Client: The target is Mu-like prophage protein gp16 from Clostridia, or possibly one domain of it: MLKPQQTQRIYAMAARLGVLESGNKNDMLHTIVYRLTQKESIRSLDENEYKTVVSELAERLKLQNLTEPPKPYKKKKYEDSGRGKMSDGQRRKVWQLMYQLEKYDTEPTTAKLGDRLCGIIKKELKIDCTSKQPFRWLTYNQGITLIEKLKKYIDSAAQRRKAGENKS

The starting minibinder is: NIMTEEEVYYGFYAIEQLLYEIRTAEGNKEAKEMLIRLKDYAKENGLLTEQMYSMHKNILYAFEYMIEDLEEYEAEKAQ

A model of the two together, with the target as the first chain:
Amino acid sequence: MLKPQQTQRIYAMAARLGVLESGNKNDMLHTIVYRLTQKESIRSLDENEYKTVVSELAERLKLQNLTEPPKPYKKKKYEDSGRGKMSDGQRRKVWQLMYQLEKYDTEPTTAKLGDRLCGIIKKELKIDCTSKQPFRWLTYNQGITLIEKLKKYIDSAAQRRKAGENKS
Amino acid sequence: NIMTEEEVYYGFYAIEQLLYEIRTAEGNKEAKEMLIRLKDYAKENGLLTEQMYSMHKNILYAFEYMIEDLEEYEAEKAQ
Repeated sequence: MLKPQQTQRIYAMAARLGVLESGNKNDMLHTIVYRLTQKESIRSLDENEYKTVVSELAERLKLQNLTEPPKPYKKKKYEDSGRGKMSDGQRRKVWQLMYQLEKYDTEPTTAKLGDRLCGIIKKELKIDCTSKQPFRWLTYNQGITLIEKLKKYIDSAAQRRKAGENKS
Repeated sequence: NIMTEEEVYYGFYAIEQLLYEIRTAEGNKEAKEMLIRLKDYAKENGLLTEQMYSMHKNILYAFEYMIEDLEEYEAEKAQ
């Protein structure tokens, strides 16, 4: 069984890595420990298992450049919708897909692209949003779903264009 | 006076370091309360960044796990 100092080191390294979830014995830390040791309890590790776990966490800290205190970056203010939030990459991809979808629009409208996006989000995800902040209430997983739905919208629009061109 | 954003940021880092140092369940509960007060202070004063909130959550979860483990350890020692 580990000494308190040893379990504390594991949890502190995990906090720096960002791999903890409250009360979840299936969080990323416990998943890593189980994979390496076949044990669910960190306190129950022996000395060799401890060294293996610490070595793995230390390597992850090194690869993520977290062996020192992270420098302050991007002074974005906290918003309450931050847990599991859509990534910047997801947001950029959604806009790219919206522009691709727009080129299949056979009836130019006064509706702004953001309003169309909010309509799709409401239809597909049942979330009300504004065109200024369409992603505010979306999680990372909902961002994945939205991207996949938009790809299907584009495929459907492309098929409708081909069908119209072939009808003579 | 009001703390700067930089002072708040390094305050979270200082509390993170207590994870290595405090060996009792009660001491870790006290440090957890310090963490919560710093987060609330930063939020109320518009100083809390997304980076700081992410740090706060992970440090909080670490304290919760350490308190549970230390309580078990201390109960075994009391027998």

Consultant: Every structure and outcome here is a computed prediction, with no measurement behind it.

Client: The first round is N58->D in binder helix 3, where the asparagine rests against target A15 and G18. Is the variant predicted to bind more tightly than the start?

Consultant: No, predicted binding is far weaker. The binder shifts, and D58 keeps A15 but loses G18. A charge is probably costly against this small, uncharged patch.

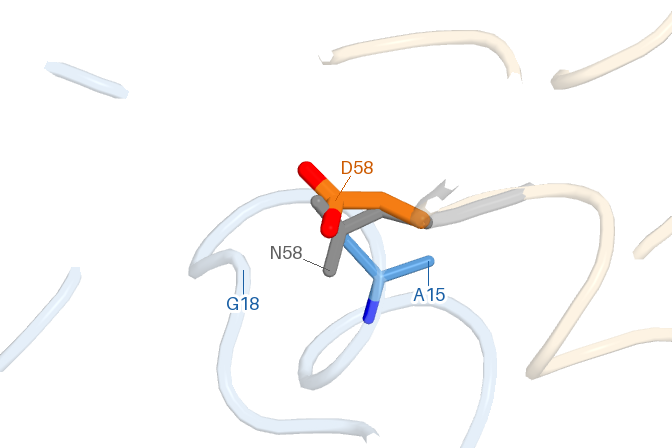
N58->D beside target A15 and G18, with the old side chain gray, the new one orange and target residues blue. Here and below, any dashes link polar atoms that lie close in one sampled model; the discussion ignores those that don't recur across predictions.

Client: Binder Y73, also in helix 3, lies against target P4. Would Y73->E make predicted binding better or worse?

Consultant: Much worse. E73 only grazes target P4 and R43. Aromatic rings stack well on proline, and glutamate likely cannot replace that surface.

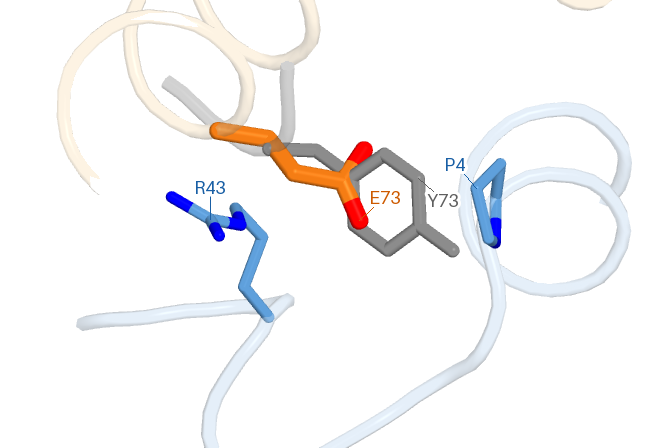
Y73->E with target P4 and R43.

Client: M52 in helix 3 has no consistent target contact. Is M52->Q predicted to be better, worse or the same?

Consultant: About the same. In a shifted pose, Q52 touches target P72 and Y73 and hydrogen-bonds to the P72 backbone. These additions bring no clear gain, so the starting design remains the current lead.

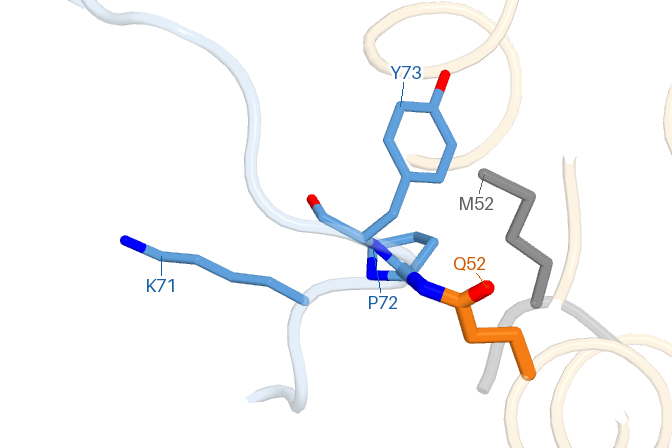
M52->Q with target K71, P72 and Y73.

Client: Y9 in helix 1 touches target P72 and hydrogen-bonds to the P70 backbone. Is Y9->G expected to bind worse?

Consultant: No, it looks equivalent. The pose moves and G9 makes no lasting contact, which suggests that this hold on the target's proline-rich loop is dispensable.

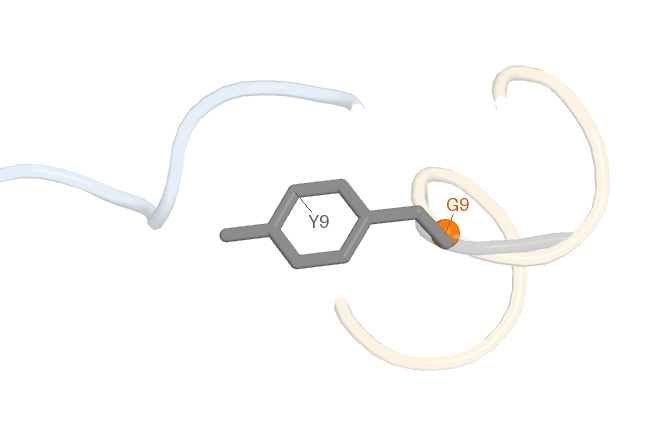
Y9->G, with no target residue near enough to draw.

Client: L48, in a binder loop, pairs backbones with target Y78 and leans on it. Which is predicted to bind more tightly, L48->N or the current lead?

Consultant: The current lead, by far. The variant has no reliable modelled pose, so the cause is uncertain. Asparagine can make the same backbone bonds, so the loss may involve leucine's hydrophobic packing, against the target or within the binder.

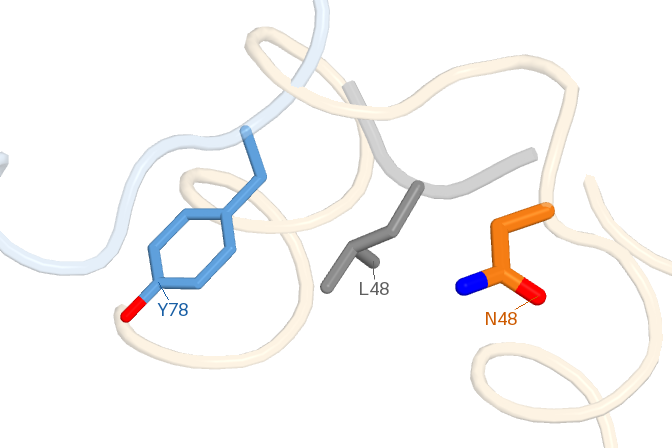
L48->N overlaid on the earlier pose, with target Y78.

Client: Q51 in helix 3 touches target Y73 and hydrogen-bonds to the K71 and Y73 backbones. Is Q51->E worth synthesizing for tighter binding?

Consultant: No, it is predicted to bind worse. The pose shifts and E51 loses those contacts. Glutamate lacks the amide's hydrogen-bond donor, which may be what the target backbone needs.

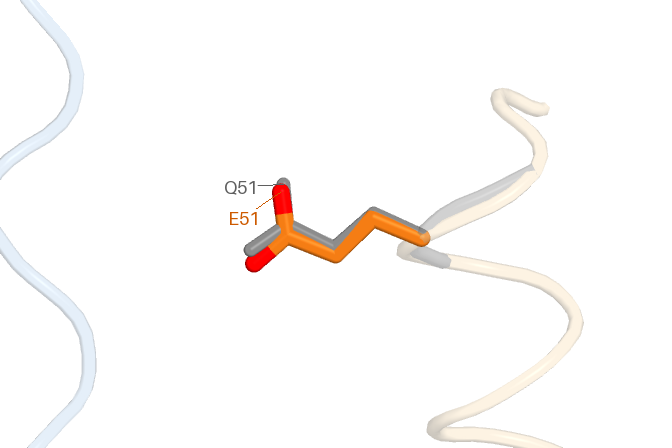
Q51->E, with no target residue within drawing range.

Client: M66 in helix 3 sits against target Q8 and Y11. Does M66->I tighten predicted binding?

Consultant: Yes, greatly, and it becomes the current lead. I66 touches the same two residues, so the contacts alone don't explain the gain. A compact, less flexible side chain may fit this stretch of target helix more snugly.

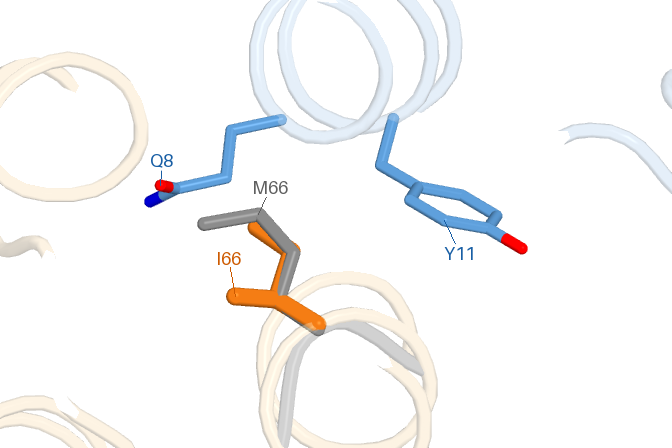
M66->I with target Q8 and Y11.

Client: Y20 in helix 1 covers target R9 and A12. With I66 in place, would Y20->F help or hurt?

Consultant: It hurts predicted binding badly. F20 keeps A12 but trades R9 for M13, while binder D69 rearranges its contacts around target T7 and R43. Without a polar tip, the ring may be less suited to lying beside R9.

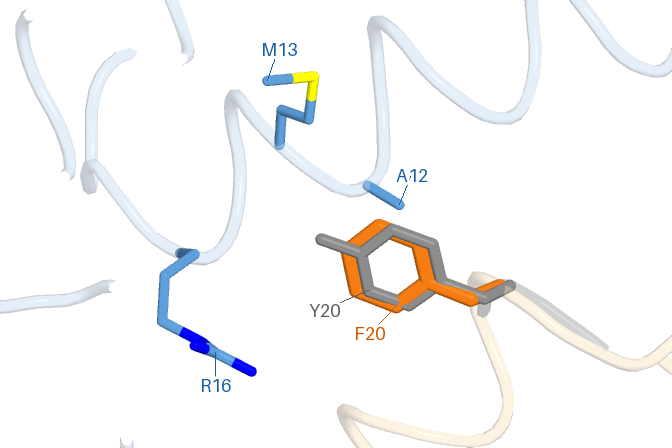
Y20->F with target A12, M13 and R16.

Client: Y65 in helix 3 contacts target Y11, L20 and H30, and hydrogen-bonds to D27 and the E21 and N24 backbones. Is Y65->F better, worse or the same?

Consultant: Better, by prediction, so the current lead now carries F65 and I66. The hydrogen bonds go, but the ring keeps Y11, L20 and H30 and adds G23 and K25. Those bonds perhaps never repaid the cost of stripping water from the hydroxyl.

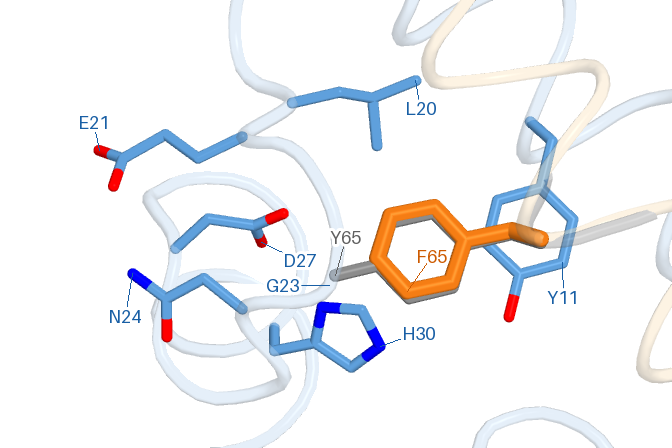
Y65->F with target Y11, L20, E21, G23, N24, D27 and H30.

Client: Is Y20->R, replacing that tyrosine over target R9 and A12, predicted to be worse than the current lead?

Consultant: No, it is equivalent, and Y20 stays. R20 keeps A12, though it brings a positive charge close to R9. Tyrosine and arginine both offer a long body and a polar end, which may be what phenylalanine misses.

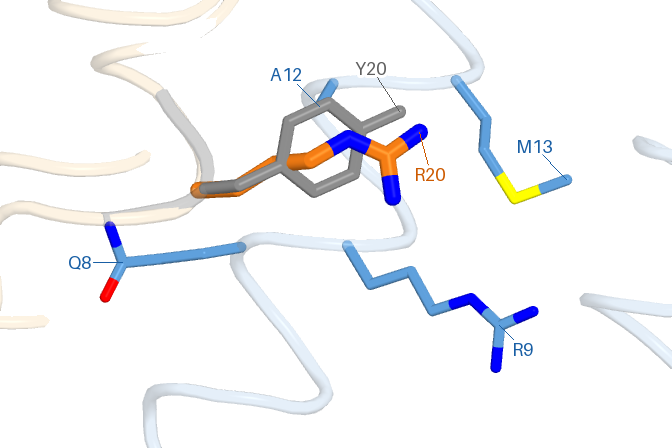
Y20->R with target Q8, R9, A12 and M13.

Client: Y73->W changes the binder's ring on target P4. Which has the tighter predicted binding, variant or current lead?

Consultant: Neither; they look alike. The pose shifts, but W73 still rests on P4. Set beside the glutamate result, this suggests that an aromatic face matters and extra size adds little.

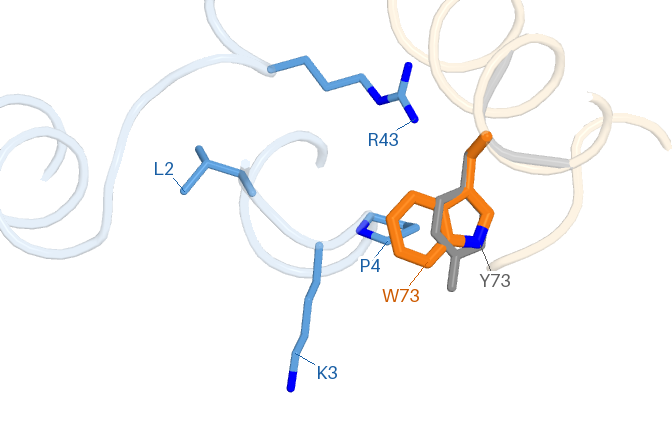
Y73->W with target L2, K3, P4 and R43.

Client: E16 in helix 1 lies along target R16 and forms a salt bridge with it. Is E16->D worth making?

Consultant: No, predicted binding is much worse. D16 keeps the salt bridge, but the side-by-side packing goes and the binder moves. The shorter side chain probably reaches R16 only at the expense of fit.

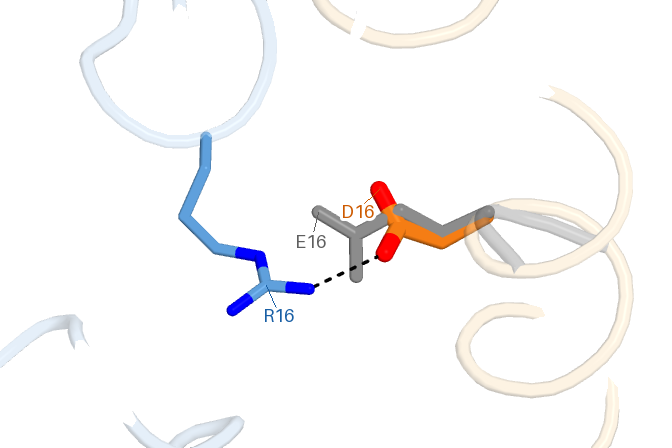
E16->D with target R16.

Client: A62 in helix 3 touches target Y11. Does A62->M bind more tightly in the predictions?

Consultant: No, far more weakly, and no trustworthy pose emerges. The likely cause is crowding, with too little room for methionine where alanine meets the target helix.

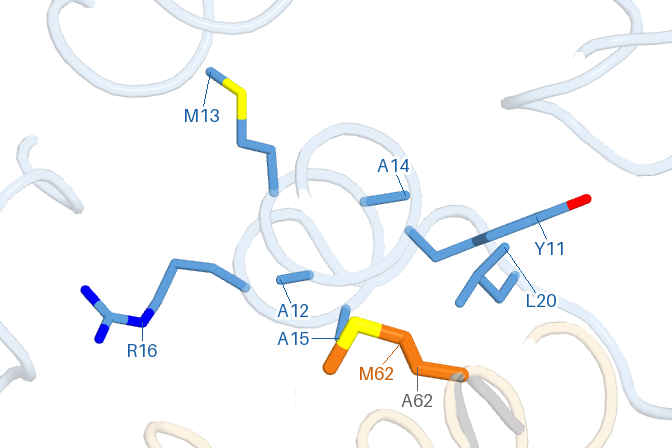
A62->M overlaid on the earlier pose, with target Y11, A12, A15 and L20 among its neighbours.

Client: E5 in helix 1 only brushes target Y73 in the current lead. Would E5->G be expected to strengthen or weaken binding?

Consultant: Neither. The pose shifts and G5 has no persistent contact, but there was probably little to lose.

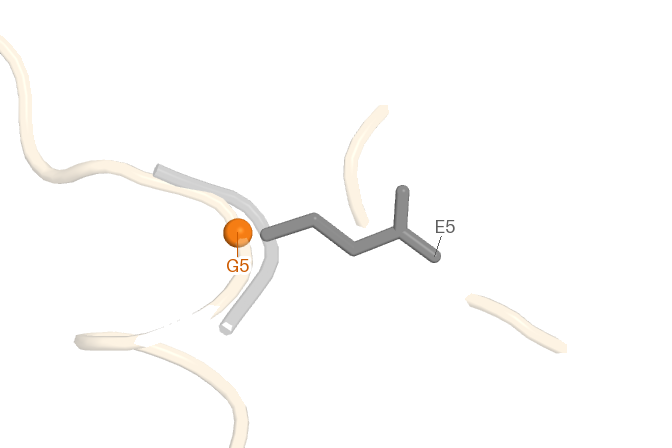
E5->G, with no target residue close enough to show.

Client: Y61 in helix 3 lies on the target loop at L20, E21 and S22. Is Y61->H better, worse or the same?

Consultant: Predicted binding is about the same, so Y61 stays. H61 keeps all three contacts and hydrogen-bonds to the S22 side chain and backbone. Either ring seems to cover the loop adequately, and the new bonds may merely replace bonds to water.

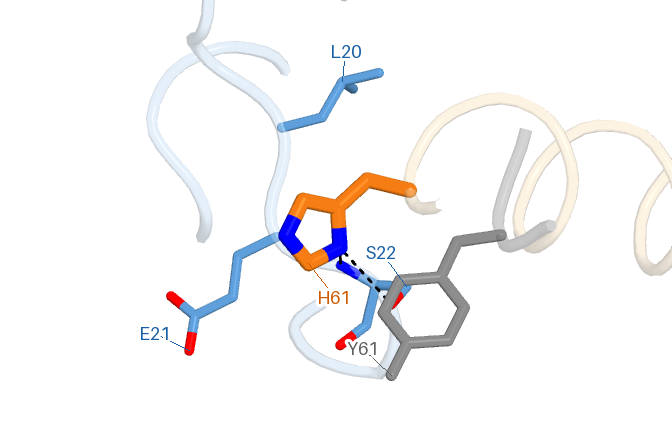
Y61->H with target L20, E21 and S22.

Client: Binder F65 contacts target Y11, L20, G23, K25 and H30. Is F65->I predicted to be worse?

Consultant: Yes, it is worse. I65 keeps Y11 and L20 and picks up S22, but misses G23, K25 and H30. Binder E68 also loses its salt bridge to target K25. Hydrophobicity alone seems insufficient without the ring's reach.

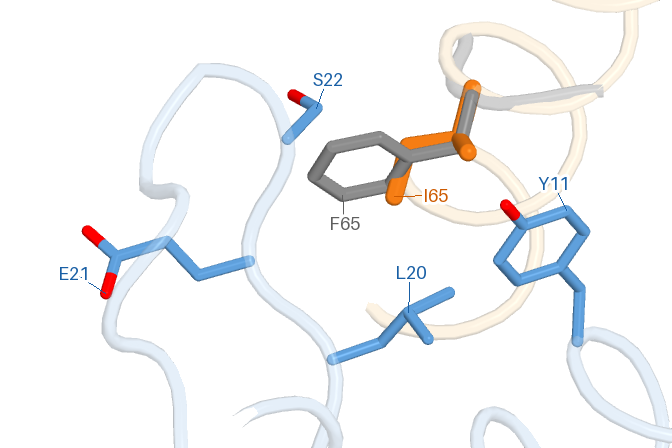
F65->I with target Y11, L20, E21 and S22.

Client: F65->D replaces the same ring. Which is expected to bind more tightly, that variant or the current lead?

Consultant: The current lead, by a wide margin. In a shifted pose, D65 retains only Y11 and sits close to target D27. Lost packing and repulsion between the two acids probably both contribute.

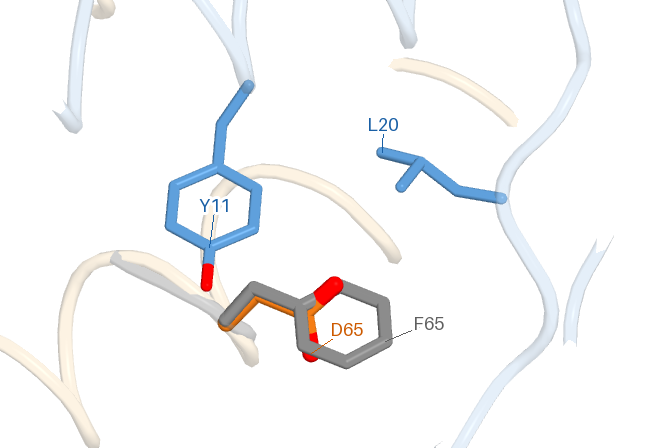
F65->D with target Y11 and L20.

Client: And is F65->H, at that same site, worth synthesizing?

Consultant: No, it is predicted to bind worse. H65 touches target Y11 and hydrogen-bonds to the E21 backbone, but loses the other packing. A smaller, polar ring apparently fills the site less well.

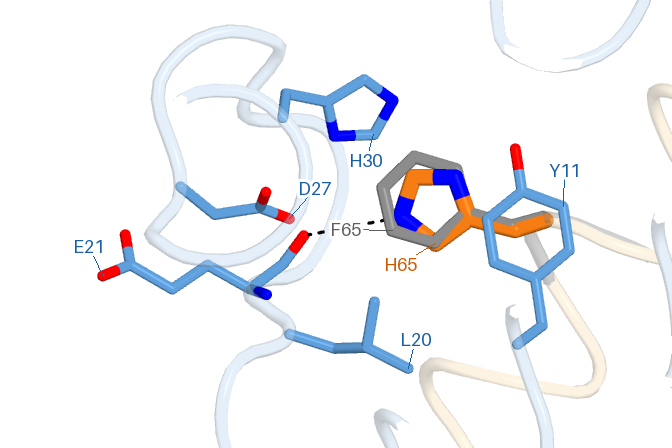
F65->H with target Y11, L20, E21, D27 and H30.

Client: Which design is best overall?

Consultant: The one carrying M66->I and Y65->F. It is predicted to bind far better than the start, with a confidently modelled interface: NIMTEEEVYYGFYAIEQLLYEIRTAEGNKEAKEMLIRLKDYAKENGLLTEQMYSMHKNILYAFEFIIEDLEEYEAEKAQ

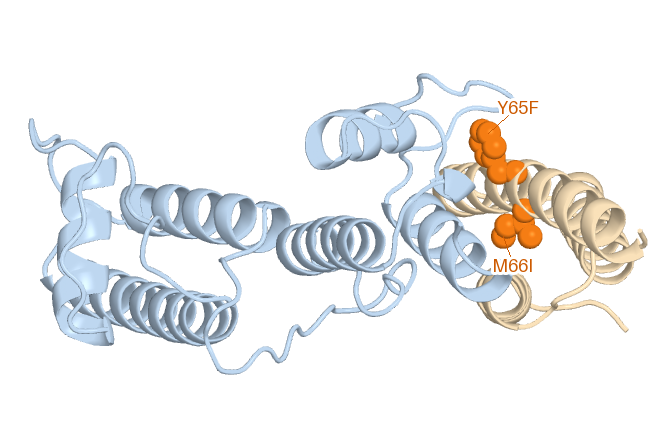
The final complex, with the target pale blue, the binder pale orange and the changed side chains as orange spheres.

Client: What does this target want from a binder?

Consultant: The predictions favor close, largely nonpolar packing from binder helix 3 around target Y11: small alanine at 62, phenylalanine at 65 and isoleucine at 66. They also favor neutral asparagine at 58 against target A15, tyrosine or histidine at 61 on the L20 loop, and tyrosine or tryptophan at 73 on P4.

In helix 1, they favor glutamate's length at 16 for target R16, and tyrosine or arginine at 20 over A12. Binder positions 5, 9 and 52 tolerate the substitutions tried. L48 and Q51 look worth keeping, although their target contacts do not persist in the final model.

The changes to avoid are acids at 51, 58, 65 and 73, bulk at 62, a shorter acid at 16, asparagine at 48 and phenylalanine at 20. Extra hydrogen bonds alone bring no predicted gain in these rounds; fit appears to matter more.